A binder for this site must reconcile two kinds of chemistry: charged and polar groups that are costly to take out of water, and nonpolar surfaces that are better covered. The target is the adenylate kinase isoenzyme 6 homolog from Pezizomycotina, and the site includes a glycine-rich loop, several basic side chains and neighboring helices.

Target sequence: MADEAPAAPPRRNPNIIITGTPGTGKTTHCEALATRIAAAASTAGAAPASNGSSDAVLAELHHIAVNDVVRDRNCHDGWDAEYQSWLVDEDRLLDELEPDMTSERGGCIVDWHACDLFPVSWVDLVVVLTADTESLYDRLALRKYPEAKMQENIDAEIMQVLLQEAHDAFDEGMVVELASNTPDDMEANVDRIVAWVAQWRKDQGIDKADE

The starting design, a 67-residue minibinder: ELTLVEKYMEFEKENPEEAKEIKEFLFFVFDDDDDEDFYEYMSEEDKKEYKELRELQIDLRKRLKEQ

A model of the two together, with the target as the first chain:
């Protein structure tokens, strides 16, 4: 059968973008999520028999820090002193990310300050982290951001630039806004995403639905 | 003179819940992103403060993994 779209999903783990203004805890969320999924899989993998044991696909997510990819794989045209950031070469970045983002395994947790570069078909969930402006200012000040950059990020947060960009690029049901003002918020957010991953895998037929 | 790590450890002995809150805050602040690099533009005083806080955060994260 030359059917292009068999019942099986195109990937066995979801690709998730976690985005937010610098200081909203993107990397911490991504690391916690990957750790929690790995811990759950280790517990399941310790069981003597899993369904289709030789072909069983355990949940596996891995963190992709996009800024590391840009820097380490030269997906840029150099440093822009005016904007104090790398001039991202978007075509090269997409080329570098494509093998992971389109793999049959999936499971990319994409950590970046933007979300609208990626083809919609690569993405299963977009999480937009938000923070109140006082908390965000305090965090950026501790990171020694220049005043101009702090104000730029605060203004973008007030105007909800990233949330609007996410809704413009992805269907409403794909975008989730999560408040990230405290470490307790982060724990609750990660719990919610972990639950979503488990349900997504059941919905896709990868894991058995509870009877 | 005690390093910031040593000061934190002494504080933790007498103030475990408050120390936990400080640790969680540092993890939240400093492990967020590296999408921009302003270190070379900092004053020498700012570099020192930044480095001390980062070293504390790194040390605390290592200790958590070893538990």
């Amino acid at each position: 059968m030359a059917d292009e779209a068999p019942a099986a999903p195109p990937r066995r783990n979801p690709n998730i973008i976690i985005t937010g203004t610098p200081g909203t805890g993107k990397t911490t969320h991504c690391e916690a999520l990957a750790t929690r999924i790995a811990a759950a899989a280790s517990t399941a993998g310790a069981a003597p028999a899993s369904n289709g044991s030789s072909d069983a696909v355990l949940a596996e997510l891995h963190h992709i820090a996009v800024n590391d990819v840009v820097r380490d794989r030269n997906c840029h045209d150099g440093w822009d002193a005016e904007y104090q950031s790398w001039l991202v070469d978007e075509d090269r970045l997409l080329d570098e990310l494509e093998p992971d983002m389109t793999s049959e395994r999936g499971g990319c947790i994409v950590d970046w300050h933007a979300c609208d570069l990626f083809p919609v078909s690569w993405v299963d969930l977009v999480v937009v982290l938000t923070a109140d402006t006082e908390s965000l200012y305090d965090r950026l000040a501790l990171r020694k951001y220049p005043e101009a950059k702090m104000q730029e990020n605060i203004d973008a947060e007030i105007m909800q630039v990233l949330l609007q960009e996410a809704h413009d690029a992805f269907d409403e049901g794909m975008v989730v806004e999560l408040a990230s003002n405290t470490p307790d918020d982060m724990e609750a957010n990660v719990d919610r995403i972990v639950a979503w991953v488990a349900q997504w895998r059941k919905d896709q037929g990868i894991d058995k639905a509870d009877e | 003179e005690l390093t910031l790590v040593e000061k934190y450890m002494e504080f933790e002995k007498e103030n475990p819940e408050e120390a936990k809150e400080i640790k969680e805050f540092l993890f939240f602040v400093f492990d967020d992103d590296d999408d921009e690099d302003f270190y070379e533009y900092m004053s020498e005083e700012d570099k020192k403060e930044y480095k001390e806080l980062r070293e504390l955060q790194i040390d605390l994260r290592k200790r958590l993994k070893e538990q």

Nothing here is measured in a laboratory; all structures and effects on binding are computed. Each design mutates the working design, meaning the best so far, and is compared with it. Mutations are always in the binder.

## Design 1

Problem: Phe28, in the binder's second helix, rests against target Arg139, Ser180, Thr182 and Met186. Is the Phe28→Val variant predicted to bind more strongly?

Solution: No, it appears comparable in the prediction and is not kept. Valine touches target Gly25, Arg139 and Met186, suggesting that the ring is dispensable.

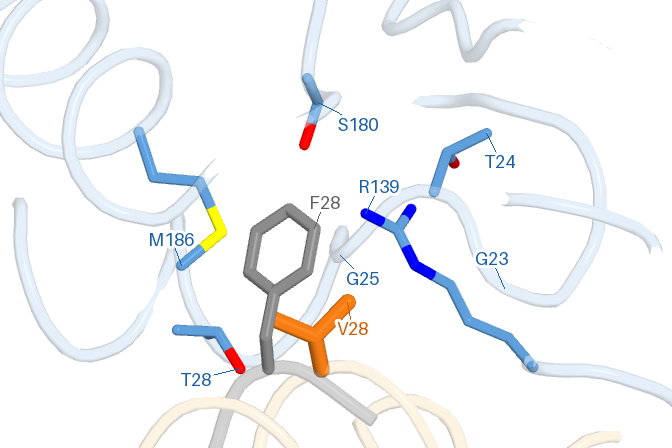
Phe28→Val near target Gly25, Arg139 and Met186, with the old side chain gray, the new one orange and target residues blue. Dashes in these pictures mark polar contacts in a single prediction; the text follows the consensus of the predictions, so the two can differ.

## Design 2

Problem: Phe38, in the binder's third helix, contacts target Gln84, Tyr145, Pro146 and Lys149. Is Phe38→Leu a gain-of-affinity mutation?

Solution: No, it reduces predicted affinity, so phenylalanine stays. The variant cannot be placed reliably on the target. Leucine's shape may fit poorly, but no contacts confirm that.

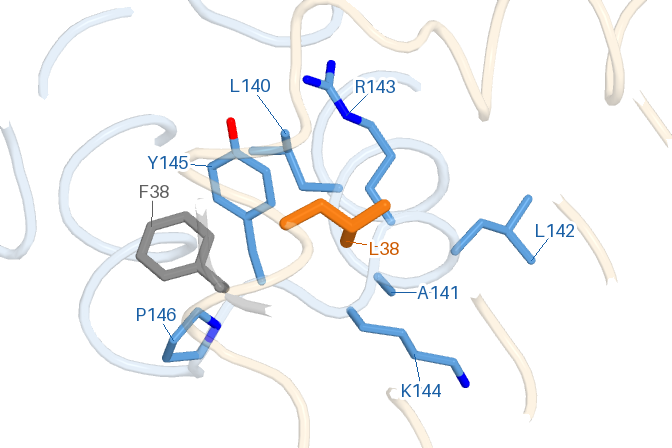
Phe38→Leu, overlaid on the earlier design's pose, near target Tyr145 and Pro146.

## Design 3

Problem: Binder Phe28 lies against target Arg139 and Met186, while binder loop residues Asp35 and Met42 touch target Asn67 and Lys144, respectively. With Phe28→Val/Asp35→Asn/Met42→Ala, is binding tightened or loosened?

Solution: Loosened, by the look of the prediction, and the pose is uncertain. Valine alone makes little difference, so suspicion falls on the loop mutations or the combination.

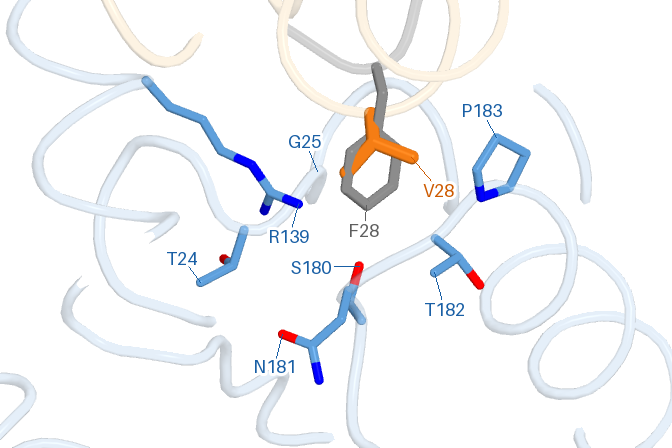
Phe28→Val near target Arg139, Ser180 and Thr182.

## Design 4

Problem: Binder Phe27, in the second helix, hydrogen-bonds through its backbone to target Thr28. Binder Asp35 and Phe38 meet target Asn67 and the Tyr145 patch. Is Phe27→Thr/Asp35→Trp/Phe38→Ile predicted to bind more strongly?

Solution: No, it is expected to bind more weakly. Without a trustworthy pose, no single mutation can be blamed. The starting sequence remains the working design.

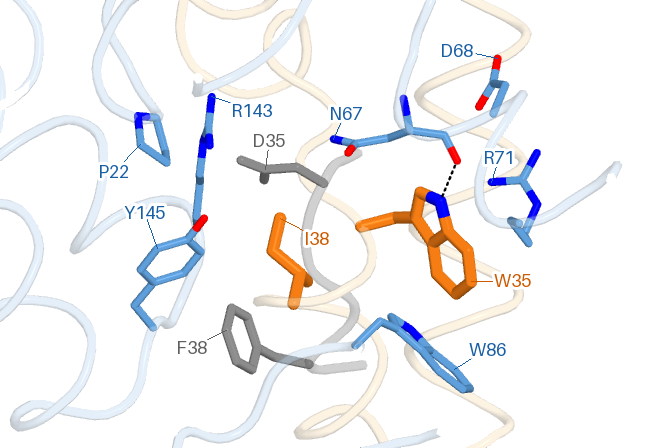
Phe38→Ile and Asp35→Trp near target Asn67, Trp86 and Tyr145.

## Design 5

Problem: Binder Phe28 still sits among target Arg139, Ser180, Thr182 and Met186. Is Phe28→Leu a gain-of-affinity mutation?

Solution: Yes, predicted affinity improves, and leucine is carried forward. It nestles against target Thr182, Pro183 and Met186. Longer than valine and less bulky than phenylalanine, it probably fits this largely nonpolar patch better than either.

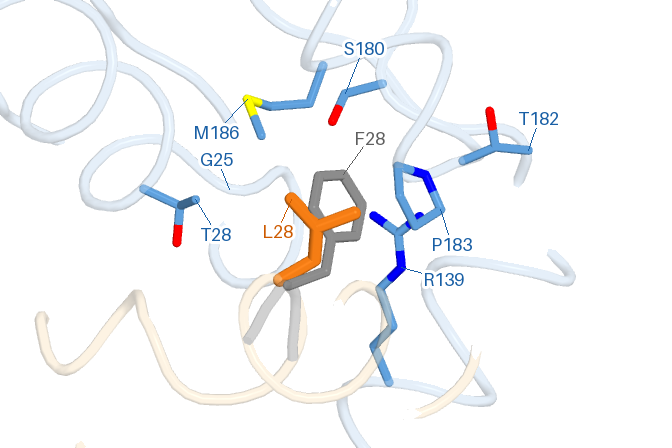
Phe28→Leu near target Thr182, Pro183 and Met186.

## Design 6

Problem: Binder loop residue Asp31 hydrogen-bonds to the backbone of target Lys26, Thr27 and Thr28. With Asp31→Lys, is binding tightened or loosened?

Solution: Greatly loosened, according to the prediction, with no dependable pose. Backbone NH groups at the start of a helix welcome a carboxylate. Lysine cannot accept their hydrogen bonds and reverses the charge, a likely explanation.

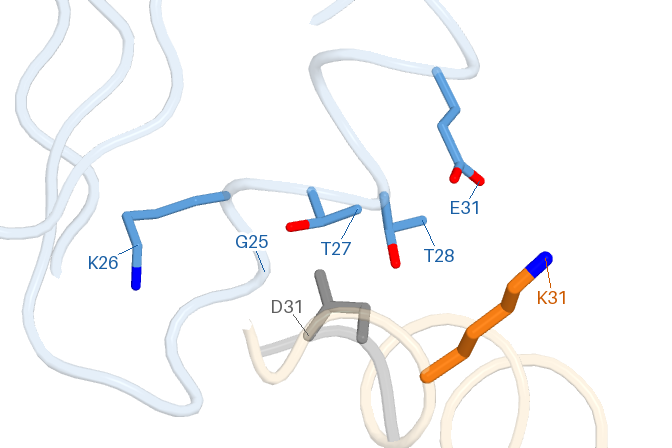
Asp31→Lys near target Gly25, Lys26, Thr27 and Thr28.

## Design 7

Problem: In the binder's fourth helix, Glu49 forms a salt bridge with target Lys144, and Leu53 grazes target Leu142. Binder Glu21, in the second helix, has no steady partner. Is Glu21→Asp/Glu49→His/Leu53→Val predicted to bind more strongly?

Solution: No, modelled binding is much weaker and the placement unreliable. Losing the salt bridge may contribute, but that mutation is not tested alone.

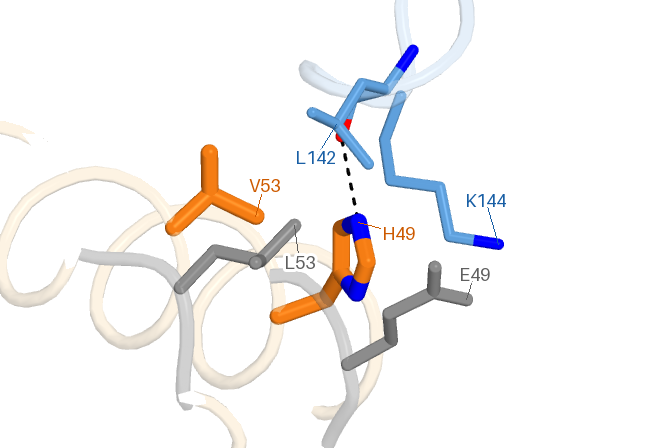
Glu49→His and Leu53→Val near target Leu142 and Lys144.

## Design 8

Problem: Asp37, in the binder's third helix, makes no lasting target contact. Is Asp37→Gly a gain-of-affinity mutation?

Solution: No, predicted affinity is essentially unchanged, and the working design stands. Glycine only brushes target Trp79, consistent with a peripheral position.

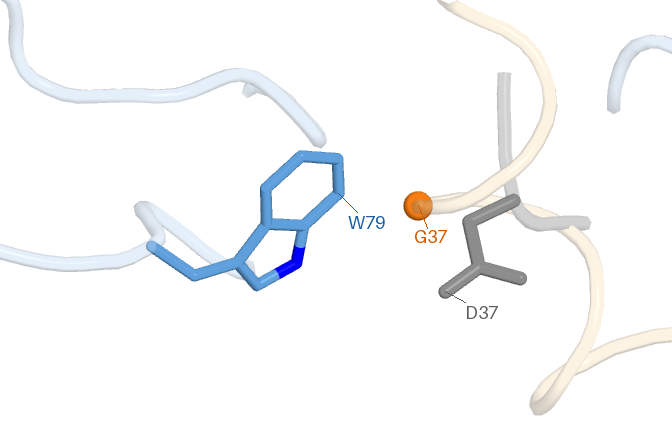
Asp37→Gly near target Trp79.

## Design 9

Problem: Binder Val29, ending the second helix, touches target Arg139, Leu142 and Arg143. Binder loop residue Asp32 contacts target Pro22 and Arg143 and pairs with Lys26, while binder Asp37 remains unengaged. With Val29→Ala/Asp32→Asn/Asp37→Gly, is binding tightened or loosened?

Solution: Tightened, as modelled, and all three are kept. Binder Ala29 touches target Arg139, and its backbone hydrogen-bonds to Arg143. Binder Asn32 meets target Ala65 and hydrogen-bonds with Thr27, Asn67 and Asp68. A neutral amide plausibly suits that acidic neighbor better than aspartate would, though the credit cannot be assigned to one mutation.

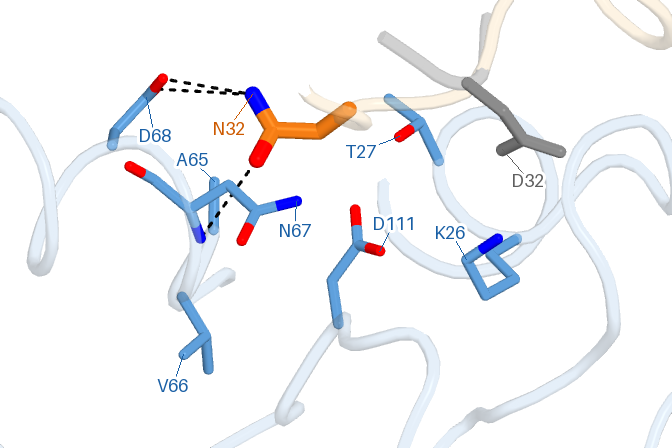
Asp32→Asn near target Thr27, Ala65, Asn67 and Asp68.

## Design 10

Problem: Binder Phe38 still covers target Gln84, Tyr145, Pro146 and Lys149. Is the Phe38→Ile variant predicted to bind more strongly?

Solution: No, computed binding is comparable, and the mutation is not adopted. Isoleucine retains all those partners except Gln84, so an aromatic ring seems unnecessary. The contacts do not explain why leucine fares worse in an earlier background.

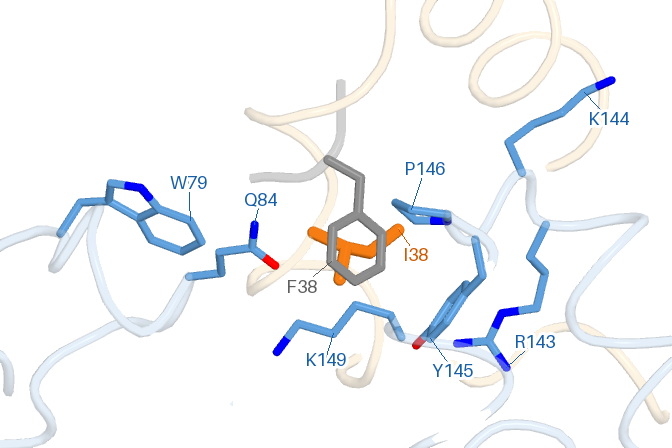
Phe38→Ile near target Gln84, Tyr145, Pro146 and Lys149.

## Design 11

Problem: Binder Leu28 occupies the target's Met186 patch, and binder Gly37 skims target Trp79. Binder loop residue Asp34 pairs with target Arg71 and hydrogen-bonds to Trp86. Is Leu28→Trp/Asp34→Ser/Gly37→Leu a gain-of-affinity combination?

Solution: No, it sharply reduces predicted affinity and leaves the pose unresolved. Tryptophan may be too large, and serine cannot form the salt bridge, but these effects are not separated.

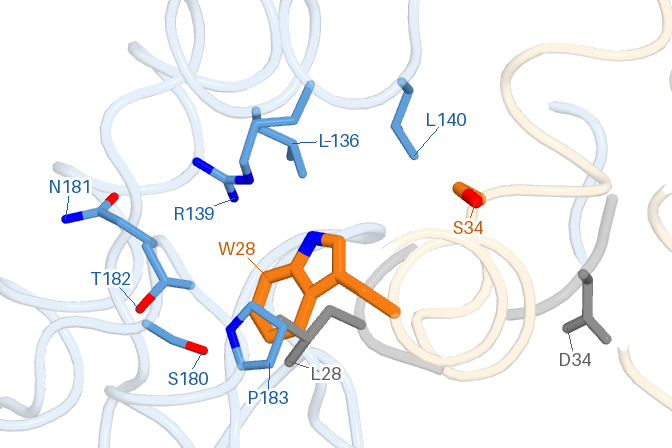
Leu28→Trp and Asp34→Ser, with target Arg139, Thr182 and Pro183.

## Design 12

Problem: Binder Asp34 engages target Arg71 and Trp86, and binder Asp35 now engages target Arg143 and Tyr145. Tyr41, in the binder's third helix, has no regular partner. With Asp34→Tyr/Asp35→Glu/Tyr41→Glu, is binding tightened or loosened?

Solution: Loosened, in the prediction. The new tyrosine touches target Tyr145, binder Glu35 turns to target Trp79 and Trp86, and binder Glu41 just reaches target Gln84. Both aspartates' salt bridges disappear, which may account for the decline.

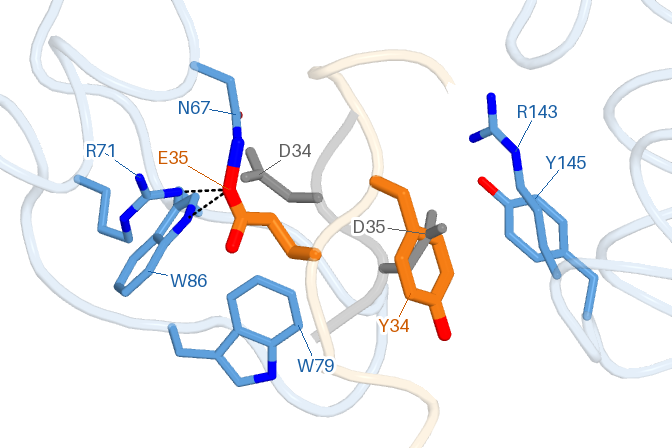
Asp34→Tyr and Asp35→Glu near target Arg71, Trp86, Arg143 and Tyr145.

## Design 13

Problem: In the binder's third helix, Phe38 lies on the target's Tyr145 patch, while Glu40 and Tyr41 lack stable target contacts. Is Phe38→Ile/Glu40→Lys/Tyr41→Glu predicted to bind more strongly?

Solution: Yes, it is predicted to bind more strongly and becomes the working design. Isoleucine contacts target Tyr145 and Lys149. The new lysine grazes target Trp79, and the glutamate grazes target Gln84 and Pro146. These light contacts do not explain the gain. Since isoleucine alone is neutral, the charge changes or the combination may matter.

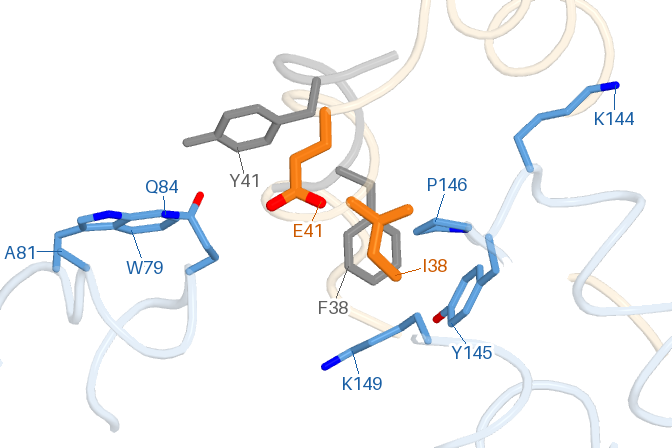
Phe38→Ile and Tyr41→Glu near target Gln84, Tyr145, Pro146 and Lys149.

## Design 14

Problem: Binder loop residue Phe30 leans on target Leu142 and Arg143. Is Phe30→Val a gain-of-affinity mutation?

Solution: No, predicted affinity falls steeply, and no reliable pose emerges. A broad ring can cover both a leucine and an arginine's long side chain, whereas valine probably lacks the reach.

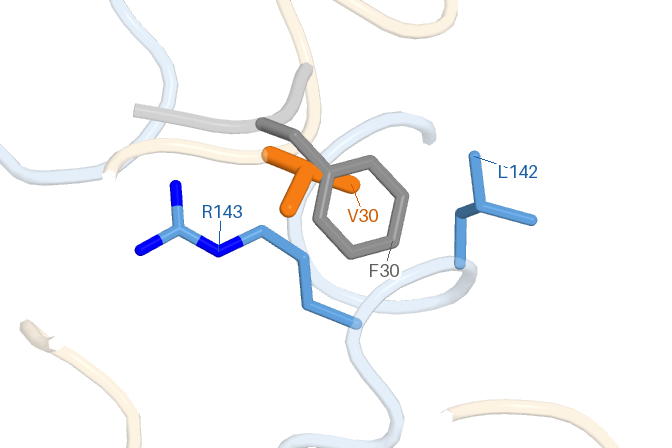
Phe30→Val near target Leu142 and Arg143.

## Design 15

Problem: Binder Phe25, in the second helix, touches target Asp138, Arg139 and Leu142, sharing the last with binder Phe30. Binder Arg54, in the fourth helix, has no steady partner. With Phe25→Tyr/Phe30→Val/Arg54→Lys, is binding tightened or loosened?

Solution: Greatly loosened, as computed. Tyrosine keeps only target Leu142, and valine scarcely reaches target Thr27. Phe30→Val is damaging by itself and could explain the loss, leaving tyrosine's effect unknown.

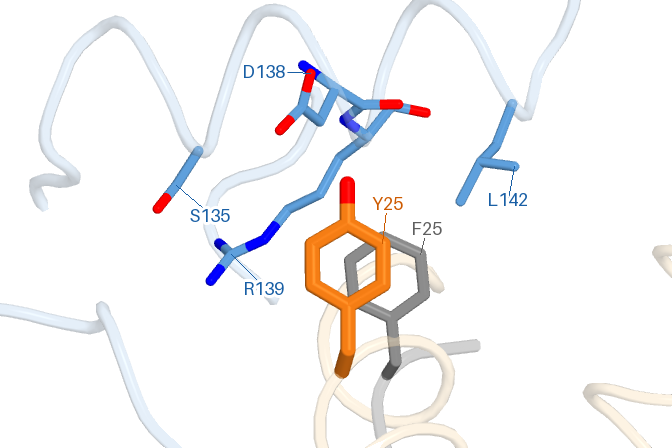
Phe25→Tyr near target Asp138, Arg139 and Leu142.

## Design 16

Problem: Binder Arg54 makes no consistent contact with the target. Is Arg54→Lys alone predicted to strengthen binding?

Solution: No, predicted binding is comparable, and arginine stays. Lysine finds no lasting partner either and preserves the charge, so presumably little changes.

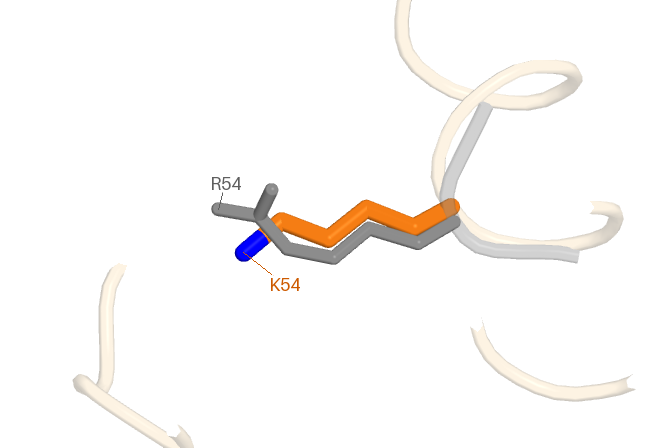
Arg54→Lys, with no target residue close enough to draw.

## Design 17

Problem: Binder Glu24, in the second helix, touches target Pro183, and binder Leu53 touches target Leu142. Binder Leu28 fills the target's Met186 patch and shares a backbone hydrogen bond with target Gly25. Is Glu24→Arg/Leu28→Phe/Leu53→Ile a gain-of-affinity combination?

Solution: No, it greatly reduces predicted affinity. Arginine touches target Thr182 and Pro183, and isoleucine retains Leu142. Phenylalanine loses target Thr182, Pro183 and the Gly25 hydrogen bond, while binder Asp31 loses its salt bridge to target Arg143. The ring may displace the neighboring loop, although the other mutations could contribute.

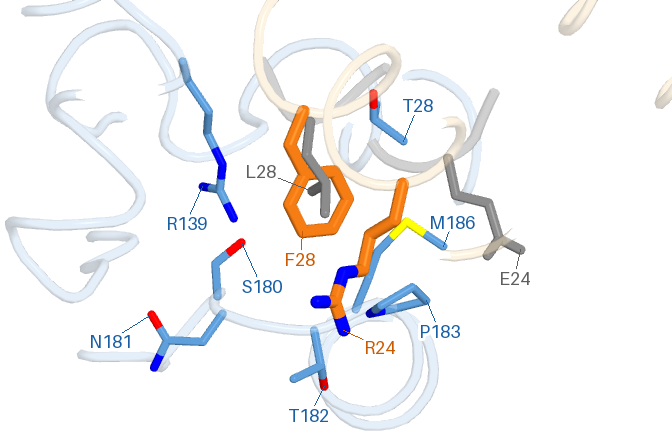
Leu28→Phe and Glu24→Arg near target Arg139, Thr182, Pro183 and Met186.

## What the target favors

Design 13 is the best overall, with predicted binding far stronger than at the start. It carries Phe28→Leu/Val29→Ala/Asp32→Asn/Asp37→Gly/Phe38→Ile/Glu40→Lys/Tyr41→Glu.

Final sequence: ELTLVEKYMEFEKENPEEAKEIKEFLFLAFDNDDDEGIYKEMSEEDKKEYKELRELQIDLRKRLKEQ

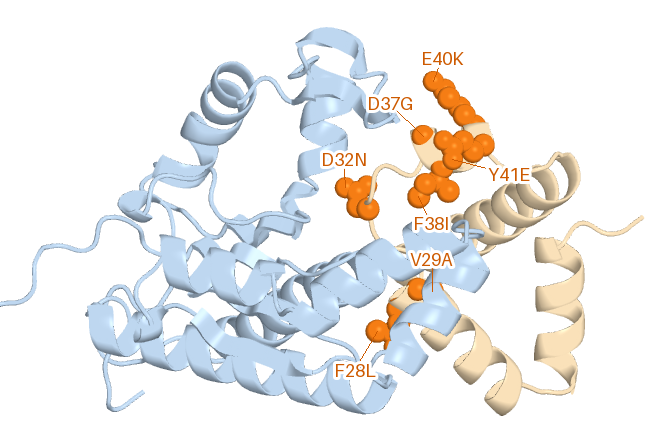
The final complex, with the target pale blue, the binder pale orange and side chains that differ from the start as orange spheres.

The predictions favor an acidic binder loop flanked by nonpolar contacts. In the final complex, binder Asp31 accepts backbone hydrogen bonds from target Gly23, Gly25 and Lys26, much as a phosphate would. Binder Asp31 and Asp33 pair with target Lys26 and Arg143, and binder Asp35 also pairs with that arginine. Neutral Asn32 in the same loop adds backbone hydrogen bonds.

Around this loop, they favor a medium-sized leucine at binder position 28, against target Thr182, Pro183 and Met186, and a broad ring at binder position 30, over target Leu142 and Arg143. Binder Phe25 and Leu53 also cover that target leucine, and binder Glu49 pairs with target Lys144, although none is tested alone. Binder position 38 accepts phenylalanine or isoleucine.

The clearest things to avoid in the binder are lysine at 31, valine at 30 and, less severely, leucine at 38. Bulky rings at 28 and loss of the acidic contacts at 34, 35 or 49 also look unfavorable in the predictions, though most of that evidence comes from combined mutations.